# A helical minibinder against a Conexibacter thioesterase superfamily protein

The surface this binder covers is made mostly of loops: a proline-rich stretch, flanked by hydrophobic side chains and several charged ones. It belongs to a thioesterase superfamily protein from Conexibacter, and the 85-residue binder lays two helices against it. All structures and binding effects here are computed, not measured.

Target sequence: MTAGPNGPLRQTLQLRLNDFDVLGHLNQAVYHELLEQGRIALLASASADSNAYVLARVELDYRSEVPVPTPEVTVETGVERVGRSSVRLAQRVLRPDGTLAAEGAAVLVGWDAAERRSRPLSDAEREGLSARLSQAAA

Starting binder: GVSEEEIEKVIEESEEKFKEELRKRYQMALAQHEKIKEEYEKTGDKKEFKRKFRRFARRFWKAYREFKKRHEKKLREALKKLAEQ

Computed backbone of the complex, before any changes:
Amino acid sequence: MTAGPNGPLRQTLQLRLNDFDVLGHLNQAVYHELLEQGRIALLASASADSNAYVLARVELDYRSEVPVPTPEVTVETGVERVGRSSVRLAQRVLRPDGTLAAEGAAVLVGWDAAERRSRPLSDAEREGLSARLSQAAA
Amino acid sequence: GVSEEEIEKVIEESEEKFKEELRKRYQMALAQHEKIKEEYEKTGDKKEFKRKFRRFARRFWKAYREFKKRHEKKLREALKKLAEQ
């Protein structure tokens, strides 16, 4: 078993006309929806339930516009580090021509809904997330 | 029989053709987007601008979906023919 064998997860997401503002650019709020889908997919690939985490932090830099009629974007999501009760994800949004539209990070904290507090990540969660480390060796 | 390498080659060639064609279509769409934007900057006619963008986007997305569907069909047919050897 090798650490981080899969690298970042890539997910292609289709855009809709209502995702664009009146000036023909992708709405700011839509970026966060796309990134959330990427985080959900990454957690699922690690056999983790996104409902068992809370989003504690988002960092996002906008690099290029996503103009109408961009039909789809690719969201890349990788694991930057795995903490005791948290995971830091690196995320990117790419246009069909490979142009970097946005990049940033998210911090998810394991959440105990019954106790309403953070919780340590399980060994299974840590193993699944470590398979997605962006710095994994071949 | 058909090897895994032959299958992967067909898929890879298919994906490269799709990506190159999408990039060409997208570059043309970006250029048209800029032309519509420049017209708005000159006239200030927001209603016309919005109408042009929506019409342009609908035509492009229709063509994009048809292009993608035809591409997927070609790939399936190529893989089927390969398997019949």

The target's proline-rich loop runs from Pro67 to Pro71, with Leu15 to Gly24 and Arg95 to Asp97 nearby. Every swap is made in the binder, and each candidate is compared with the incumbent, the best design so far.

## L30Q

Q: How does L30Q alter the way the binder recognises the target?

A: Predicted recognition worsens. Leu30, in the first helix, rests against the target's Pro67, and with glutamine the binder cannot be placed reliably. A polar amide is probably a poor partner for the nonpolar proline ring.

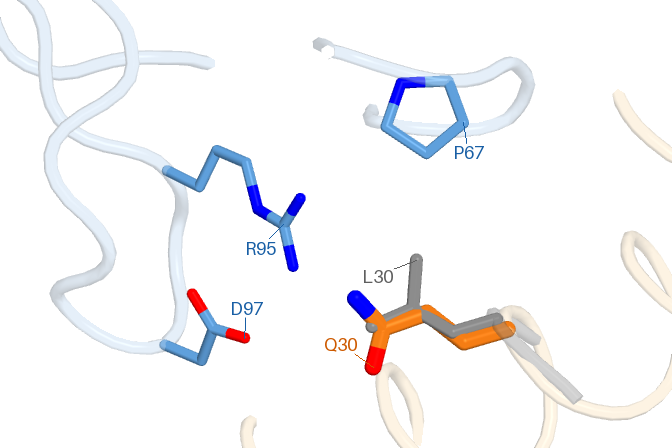
L30Q laid onto the earlier pose near the target's Pro67, Arg95 and Asp97, with the old side chain gray, the new one orange and target residues blue. These views use one predicted model apiece and draw its polar contacts as dashes; the discussion ignores those that don't recur across predictions.

## K37A

Q: Should the K37A candidate bind worse than the incumbent?

A: No, it is predicted to bind about the same. Lys37, in the first helix, only grazes the target's His25, so alanine apparently gives up little. The binder's Arg23 now meets the target's Asp97, but the incumbent stays.

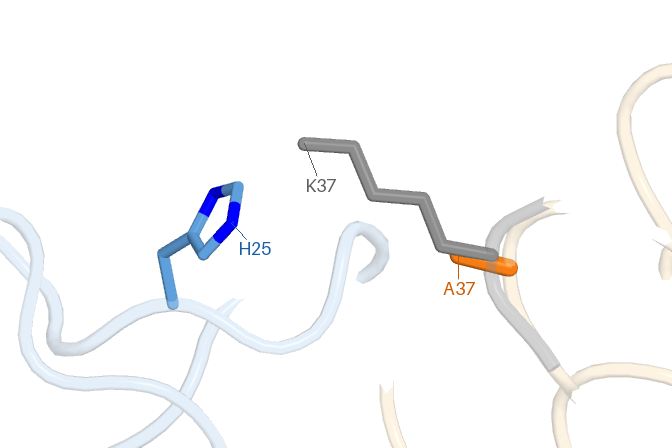
K37A beside the target's His25.

## R54Q

Q: What happens to binding with R54Q?

A: It is predicted to stay put. Arg54, in the second helix, has no lasting hold on the target. Glutamine touches the target's Leu17, and the binder's Arg23 again reaches Asp97, but these extra contacts earn the swap no place.

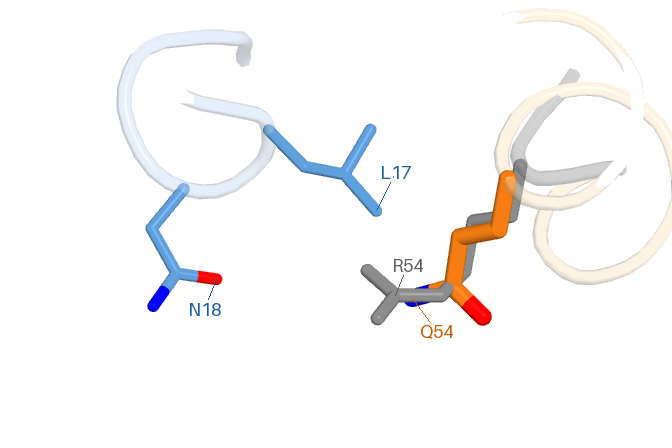
R54Q near the target's Leu17 and Asn18.

## Y26D+W61V

Q: Suppose Y26D+W61V were present. Would this be a poorer binder?

A: Yes, far poorer by prediction, with no dependable pose. Tyr26, in the first helix, lies against the target's Pro96 and Asp97 and hydrogen-bonds to Thr70 and Arg95. Trp61, in the second, spans Leu15 to Leu17, Phe20 and Pro69 to Pro71. Both rings give way to small side chains, so the blame cannot be divided.

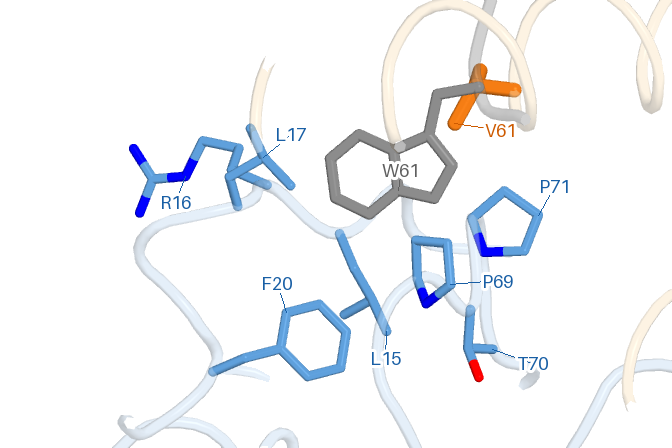
W61V among the target's Leu17, Phe20, Pro69 and Pro71.

## Y26F

Q: Is the Y26F candidate a stronger binder?

A: No, it is expected to bind about as well, and is not kept. Phenylalanine loses the hydrogen bonds to the target's Thr70 and Arg95 but still covers both, along with Pro96 and Asp97. The binder's Tyr64 gains a hydrogen bond to Gln14. The ring seems to matter more than its hydroxyl.

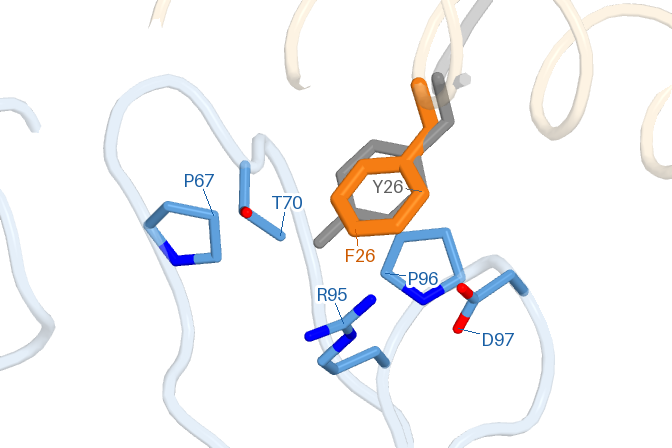
Y26F beside the target's Thr70, Arg95, Pro96 and Asp97.

## Y26E+R58K

Q: Would Y26E+R58K hurt the binder's grip?

A: Yes, the predicted grip weakens greatly, and no clear pose emerges. Arg58, in the second helix, only brushes the target's Leu17, and lysine keeps its charge. Glutamate is the likelier culprit, removing the ring and bringing negative charge near the target's Asp97, though it is not tested alone.

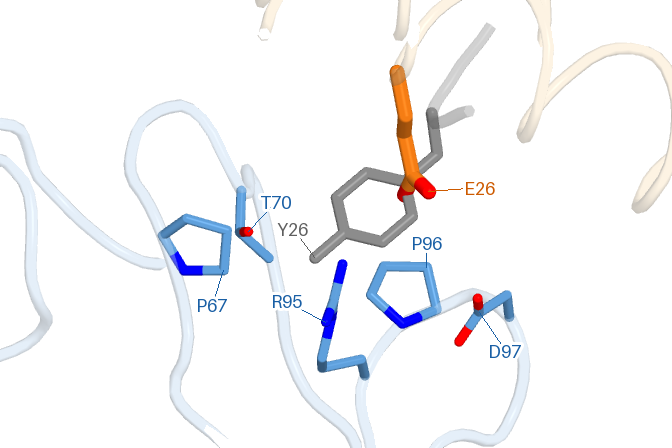
Y26E near the target's Thr70, Arg95 and Asp97.

## L22M+W61Y

Q: How does L22M+W61Y change recognition?

A: Predicted recognition is about unchanged, so the incumbent stays. Methionine loses the contact that Leu22, in the first helix, makes with the target's Pro96. Tyr61 covers less than tryptophan but still meets Leu17, Pro69 and Pro71, and hydrogen-bonds to the Thr70 backbone instead of Pro69's. A smaller aromatic ring appears adequate, at least in this pairing.

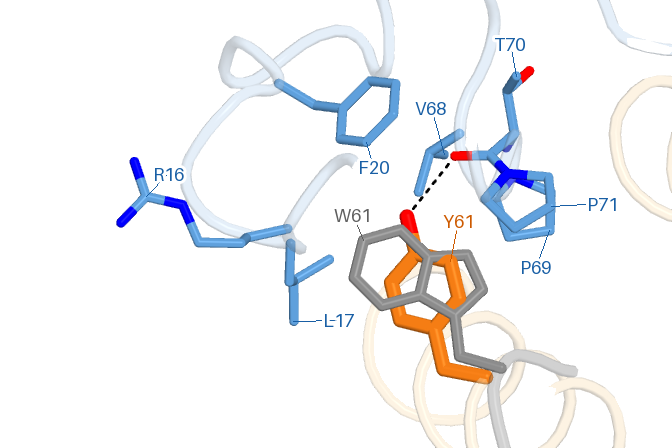
W61Y among the target's Leu17, Pro69, Thr70 and Pro71.

## I7V+R51K

Q: Should we expect I7V+R51K to bind worse than the incumbent?

A: No, it is predicted to bind better, and it becomes the incumbent. Neither position 7, in the first helix, nor 51, in the second, holds the target before or after. The binder's Tyr64 gains a hydrogen bond to the target's Gln14, but that also happens with Y26F, without benefit. The contacts leave this gain unexplained.

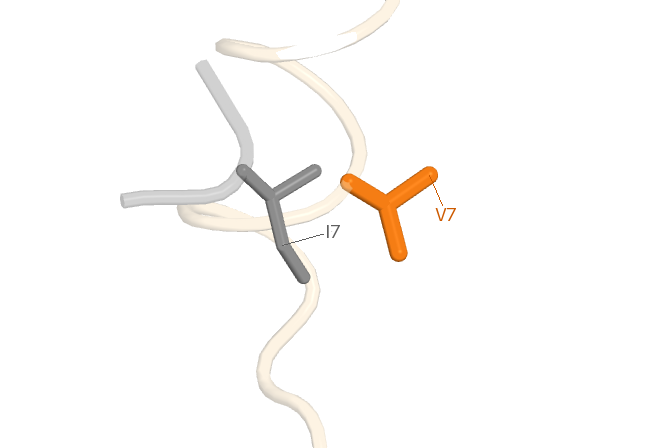
I7V, with no target residue close enough to draw.

## Y26N

Q: What happens to binding with Y26N?

A: It is predicted to fall sharply, and the pose becomes uncertain. Asparagine can form hydrogen bonds, but is probably too short to cover the target's Thr70 and Arg95 to Asp97 as tyrosine does. Beside the tolerated Y26F, this lone swap points to a need for a large ring.

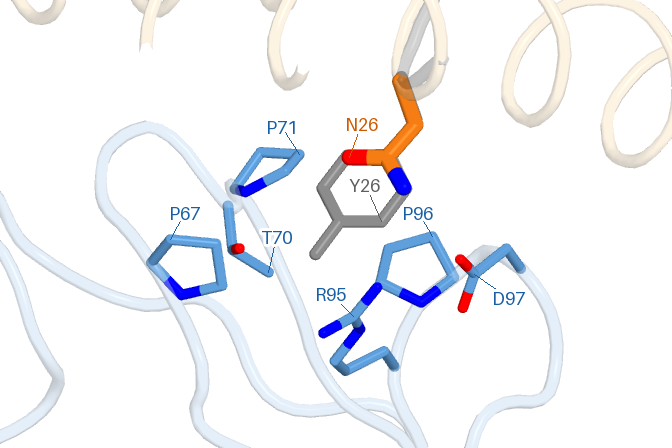
Y26N laid onto the earlier pose near the target's Thr70, Arg95 and Pro96.

## H33F

Q: Suppose H33F were present. Would the binder become poorer?

A: No, it is predicted to be better, and H33F joins I7V+R51K in the incumbent. His33, in the first helix, touches the target's Pro67 and hydrogen-bonds to the Val68 backbone. Phenylalanine gives up that bond and lies along Pro67, Val68 and Pro69, while the binder's Phe53 gains Val22 and its Phe56 gains Val68. This nonpolar stretch seems to reward hydrophobic cover over a polar bond.

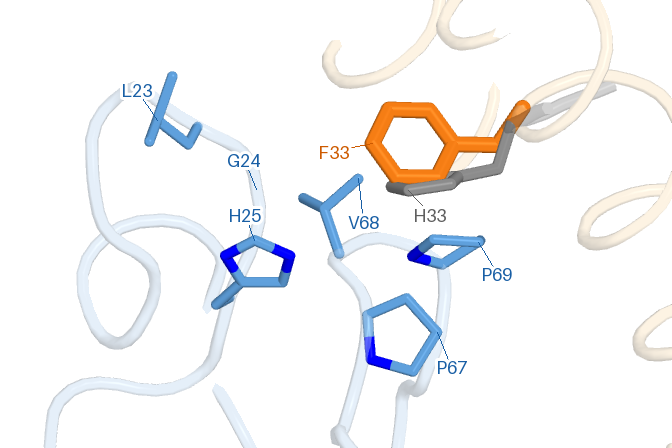
H33F against the target's Pro67, Val68 and Pro69.

## L22Y+A57W

Q: Is L22Y+A57W a stronger binder?

A: No, it is predicted to be far weaker. Tyr22 leaves the target's Glu72 for Pro71 and Asp97, keeping Pro96. Ala57, in the second helix, lightly touches Leu17 and Val68, whereas tryptophan also presses on Arg16, Phe20 and Pro69. The binder shifts, and its Tyr26 loses the hydrogen bonds to Thr70 and Arg95. Added bulk may be displacing a good fit.

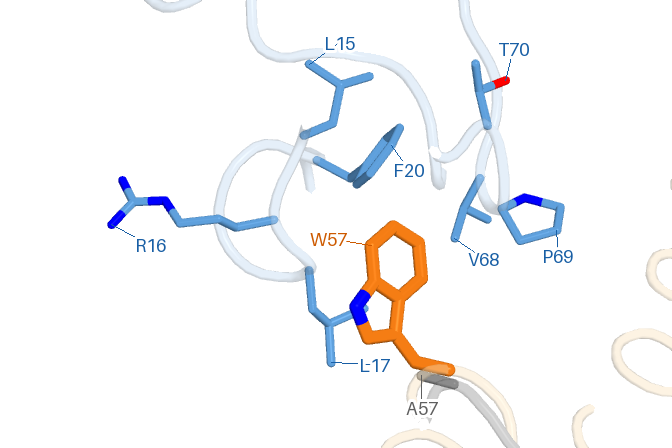
A57W near the target's Leu17, Phe20 and Val68, with the old binder laid onto the new pose.

## L22Y

Q: Would L22Y alone hurt the grip?

A: Yes, it weakens predicted binding. Tyr22 again meets the target's Pro71, Pro96 and Asp97, and the binder shifts. Its Arg23 gains a salt bridge to Asp97, but Tyr26 loses Thr70 and the bond to Arg95. Since Y26F tolerates losing those bonds, the displacement itself is the likelier cost.

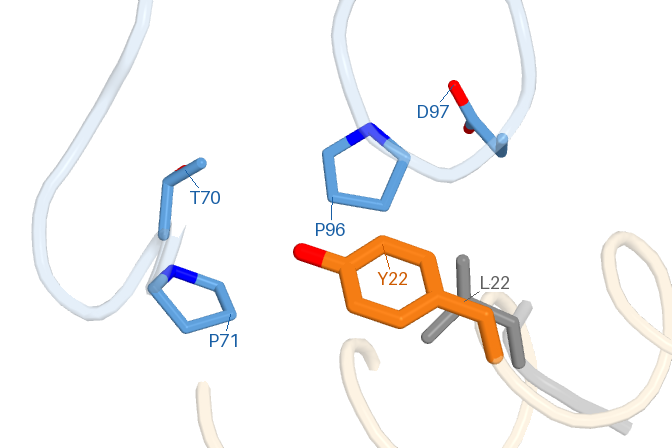
L22Y near the target's Pro71, Pro96 and Asp97, with the old binder laid onto the new pose.

## A57W

Q: How does A57W alone affect recognition?

A: Predicted recognition worsens greatly, with no trustworthy pose. Alanine sits close to the target's Leu17 and Val68, in a space probably too tight for tryptophan. This swap could by itself account for the large loss with L22Y+A57W.

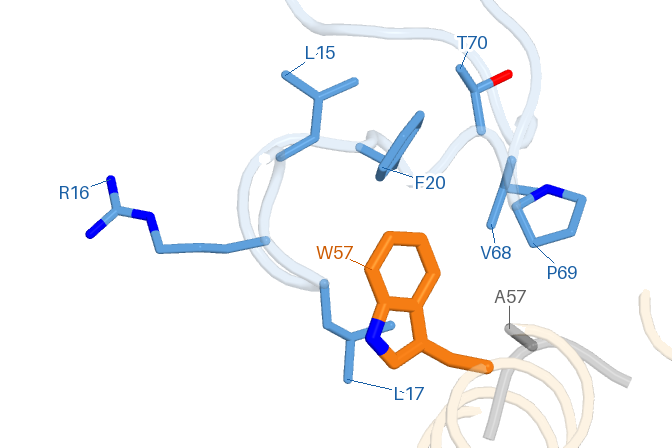
A57W near the target's Leu17, Val68 and Pro69.

## F60D

Q: Should F60D bind worse than the incumbent?

A: Yes, far worse by prediction, and the binder finds no settled position. Phe60, in the second helix, covers the target's Pro69 and Pro71. Aromatic faces suit proline rings, whereas aspartate would likely bury a charge without a partner.

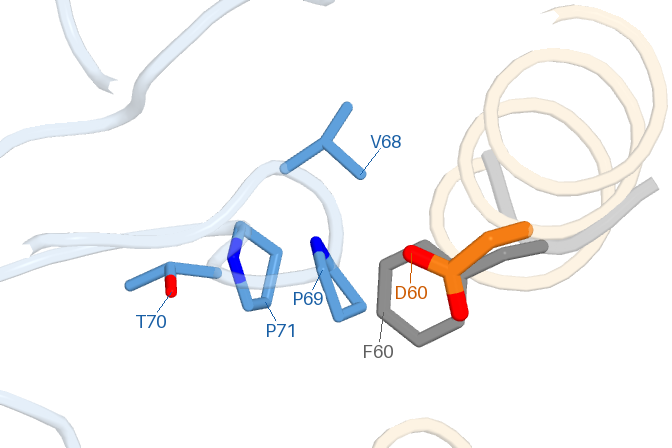
F60D laid onto the earlier pose beside the target's Pro69 and Pro71.

## K19Q+A57W

Q: What happens to binding with K19Q+A57W?

A: Predicted binding drops steeply, and the pose is again unresolved. Lys19, in the first helix, has no regular target partner. A57W does similar harm alone, so we learn only that glutamine does not rescue it.

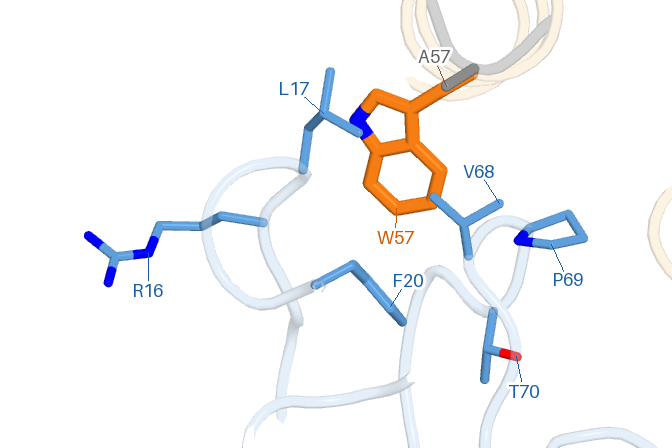
A57W laid onto the earlier pose near the target's Leu17, Phe20 and Val68.

## K19Q+Y26H

Q: Suppose K19Q+Y26H were present. Would the binder be poorer?

A: Yes, much poorer in the model. Gln19 hydrogen-bonds to the target's Glu72. His26 keeps Thr70 and Pro96 but lets go of Pro69, Arg95 and Asp97. The binder also loses its Gln27 bond to Asp97 and a salt bridge the incumbent has between Lys37 and the target's Glu65. A smaller, more polar ring may be insufficient, although K19Q could share the blame.

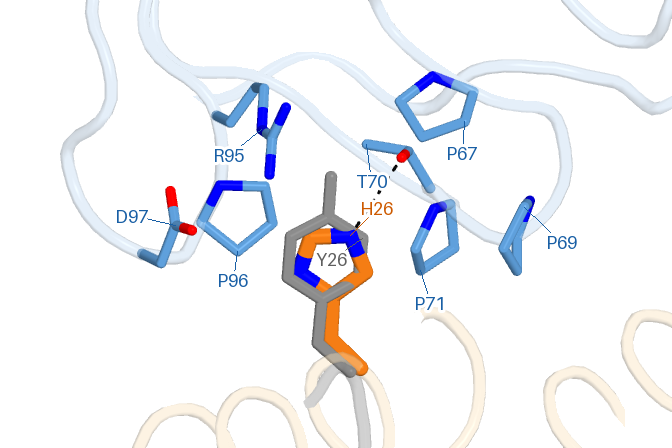
Y26H beside the target's Thr70, Arg95, Pro96 and Asp97.

## K19Q+L22Y

Q: Is K19Q+L22Y a stronger binder?

A: No, it is expected to be far weaker. Both new side chains meet the target's Pro96 and Asp97, the binder shifts, and its Tyr26 again loses Thr70 and the Arg95 bond. The loss exceeds that of L22Y alone, where Lys19 touches Asp97, so removing that positive charge may add to the cost.

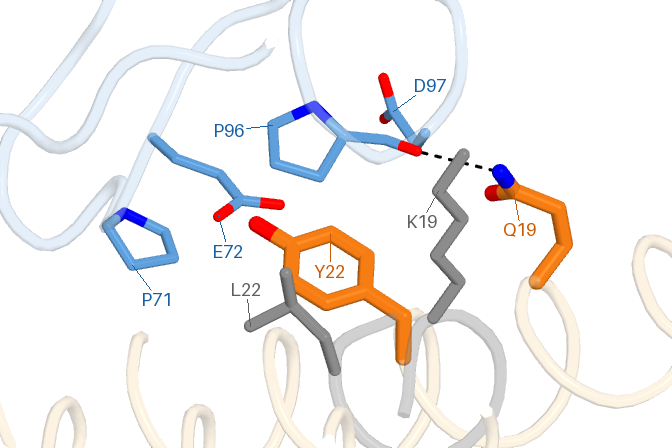
K19Q+L22Y near the target's Glu72, Pro96 and Asp97.

## Y64M

Q: Would Y64M hurt the grip?

A: Yes, predicted binding weakens severely, leaving no credible pose. Tyr64, in the second helix, leans on the target's Pro71 and hydrogen-bonds to Gln14 and Glu72. Methionine lacks both ring and hydroxyl, and either loss could matter.

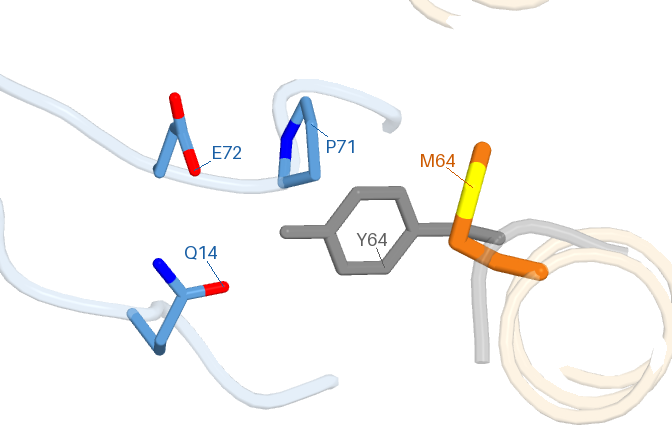
Y64M near the target's Gln14, Pro71 and Glu72.

## E4K

Q: How does E4K alter recognition?

A: Predicted recognition worsens greatly. Position 4, early in the first helix, stays clear of the target with either side chain. The salt bridge from the binder's Lys37 to the target's Glu65 disappears, but the contacts do not explain how a remote charge reversal costs so much.

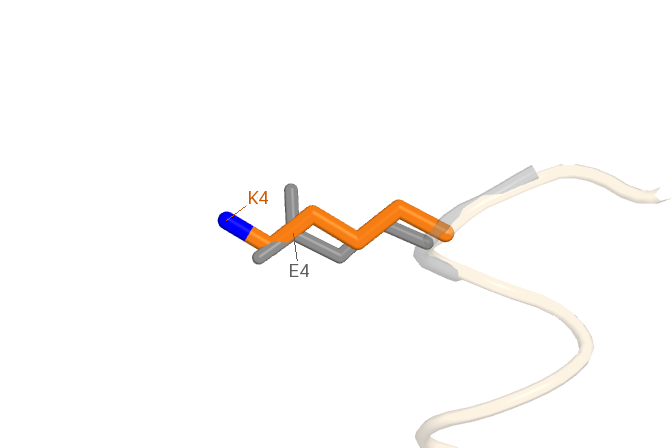
E4K, with the old binder laid onto the new pose and no target residue close enough to draw.

## What this target wants

The best design carries I7V+R51K+H33F. It is predicted to bind far better than the start, with a confidently modelled interface.

Final binder: GVSEEEVEKVIEESEEKFKEELRKRYQMALAQFEKIKEEYEKTGDKKEFKKKFRRFARRFWKAYREFKKRHEKKLREALKKLAEQ

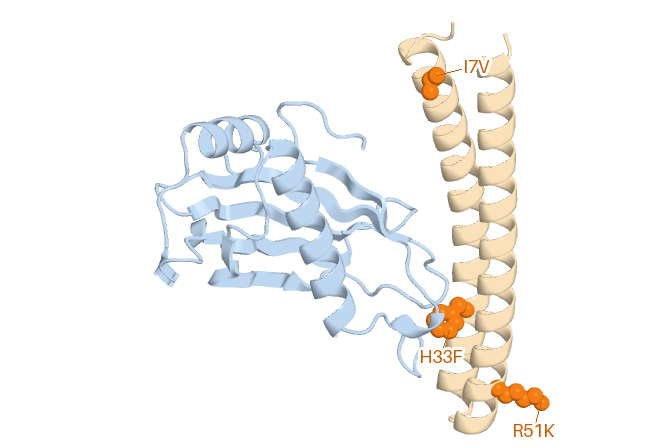
The final complex, with the target pale blue, the binder pale orange and side chains that differ from the start as orange spheres.

The predictions favor hydrophobic, largely aromatic cover over the target's Pro67 to Pro71 loop, supplied by the binder's Leu30, Phe33 and Phe60. Position 26 calls for a large ring, tyrosine or phenylalanine, against the target's Thr70 and Arg95 to Asp97. Position 61 carries tryptophan between Leu17 and Pro71, though tyrosine passes alongside L22M. Position 64 prefers tyrosine to methionine, offering a ring to Pro71 and a hydroxyl to Gln14 and Glu72.

The predictions disfavor short polar or charged side chains at binder positions 26 and 60, glutamine at 30, and bulky rings at 22 and 57, where leucine and alanine fit. They also favor keeping Glu4, for reasons the contacts do not reveal.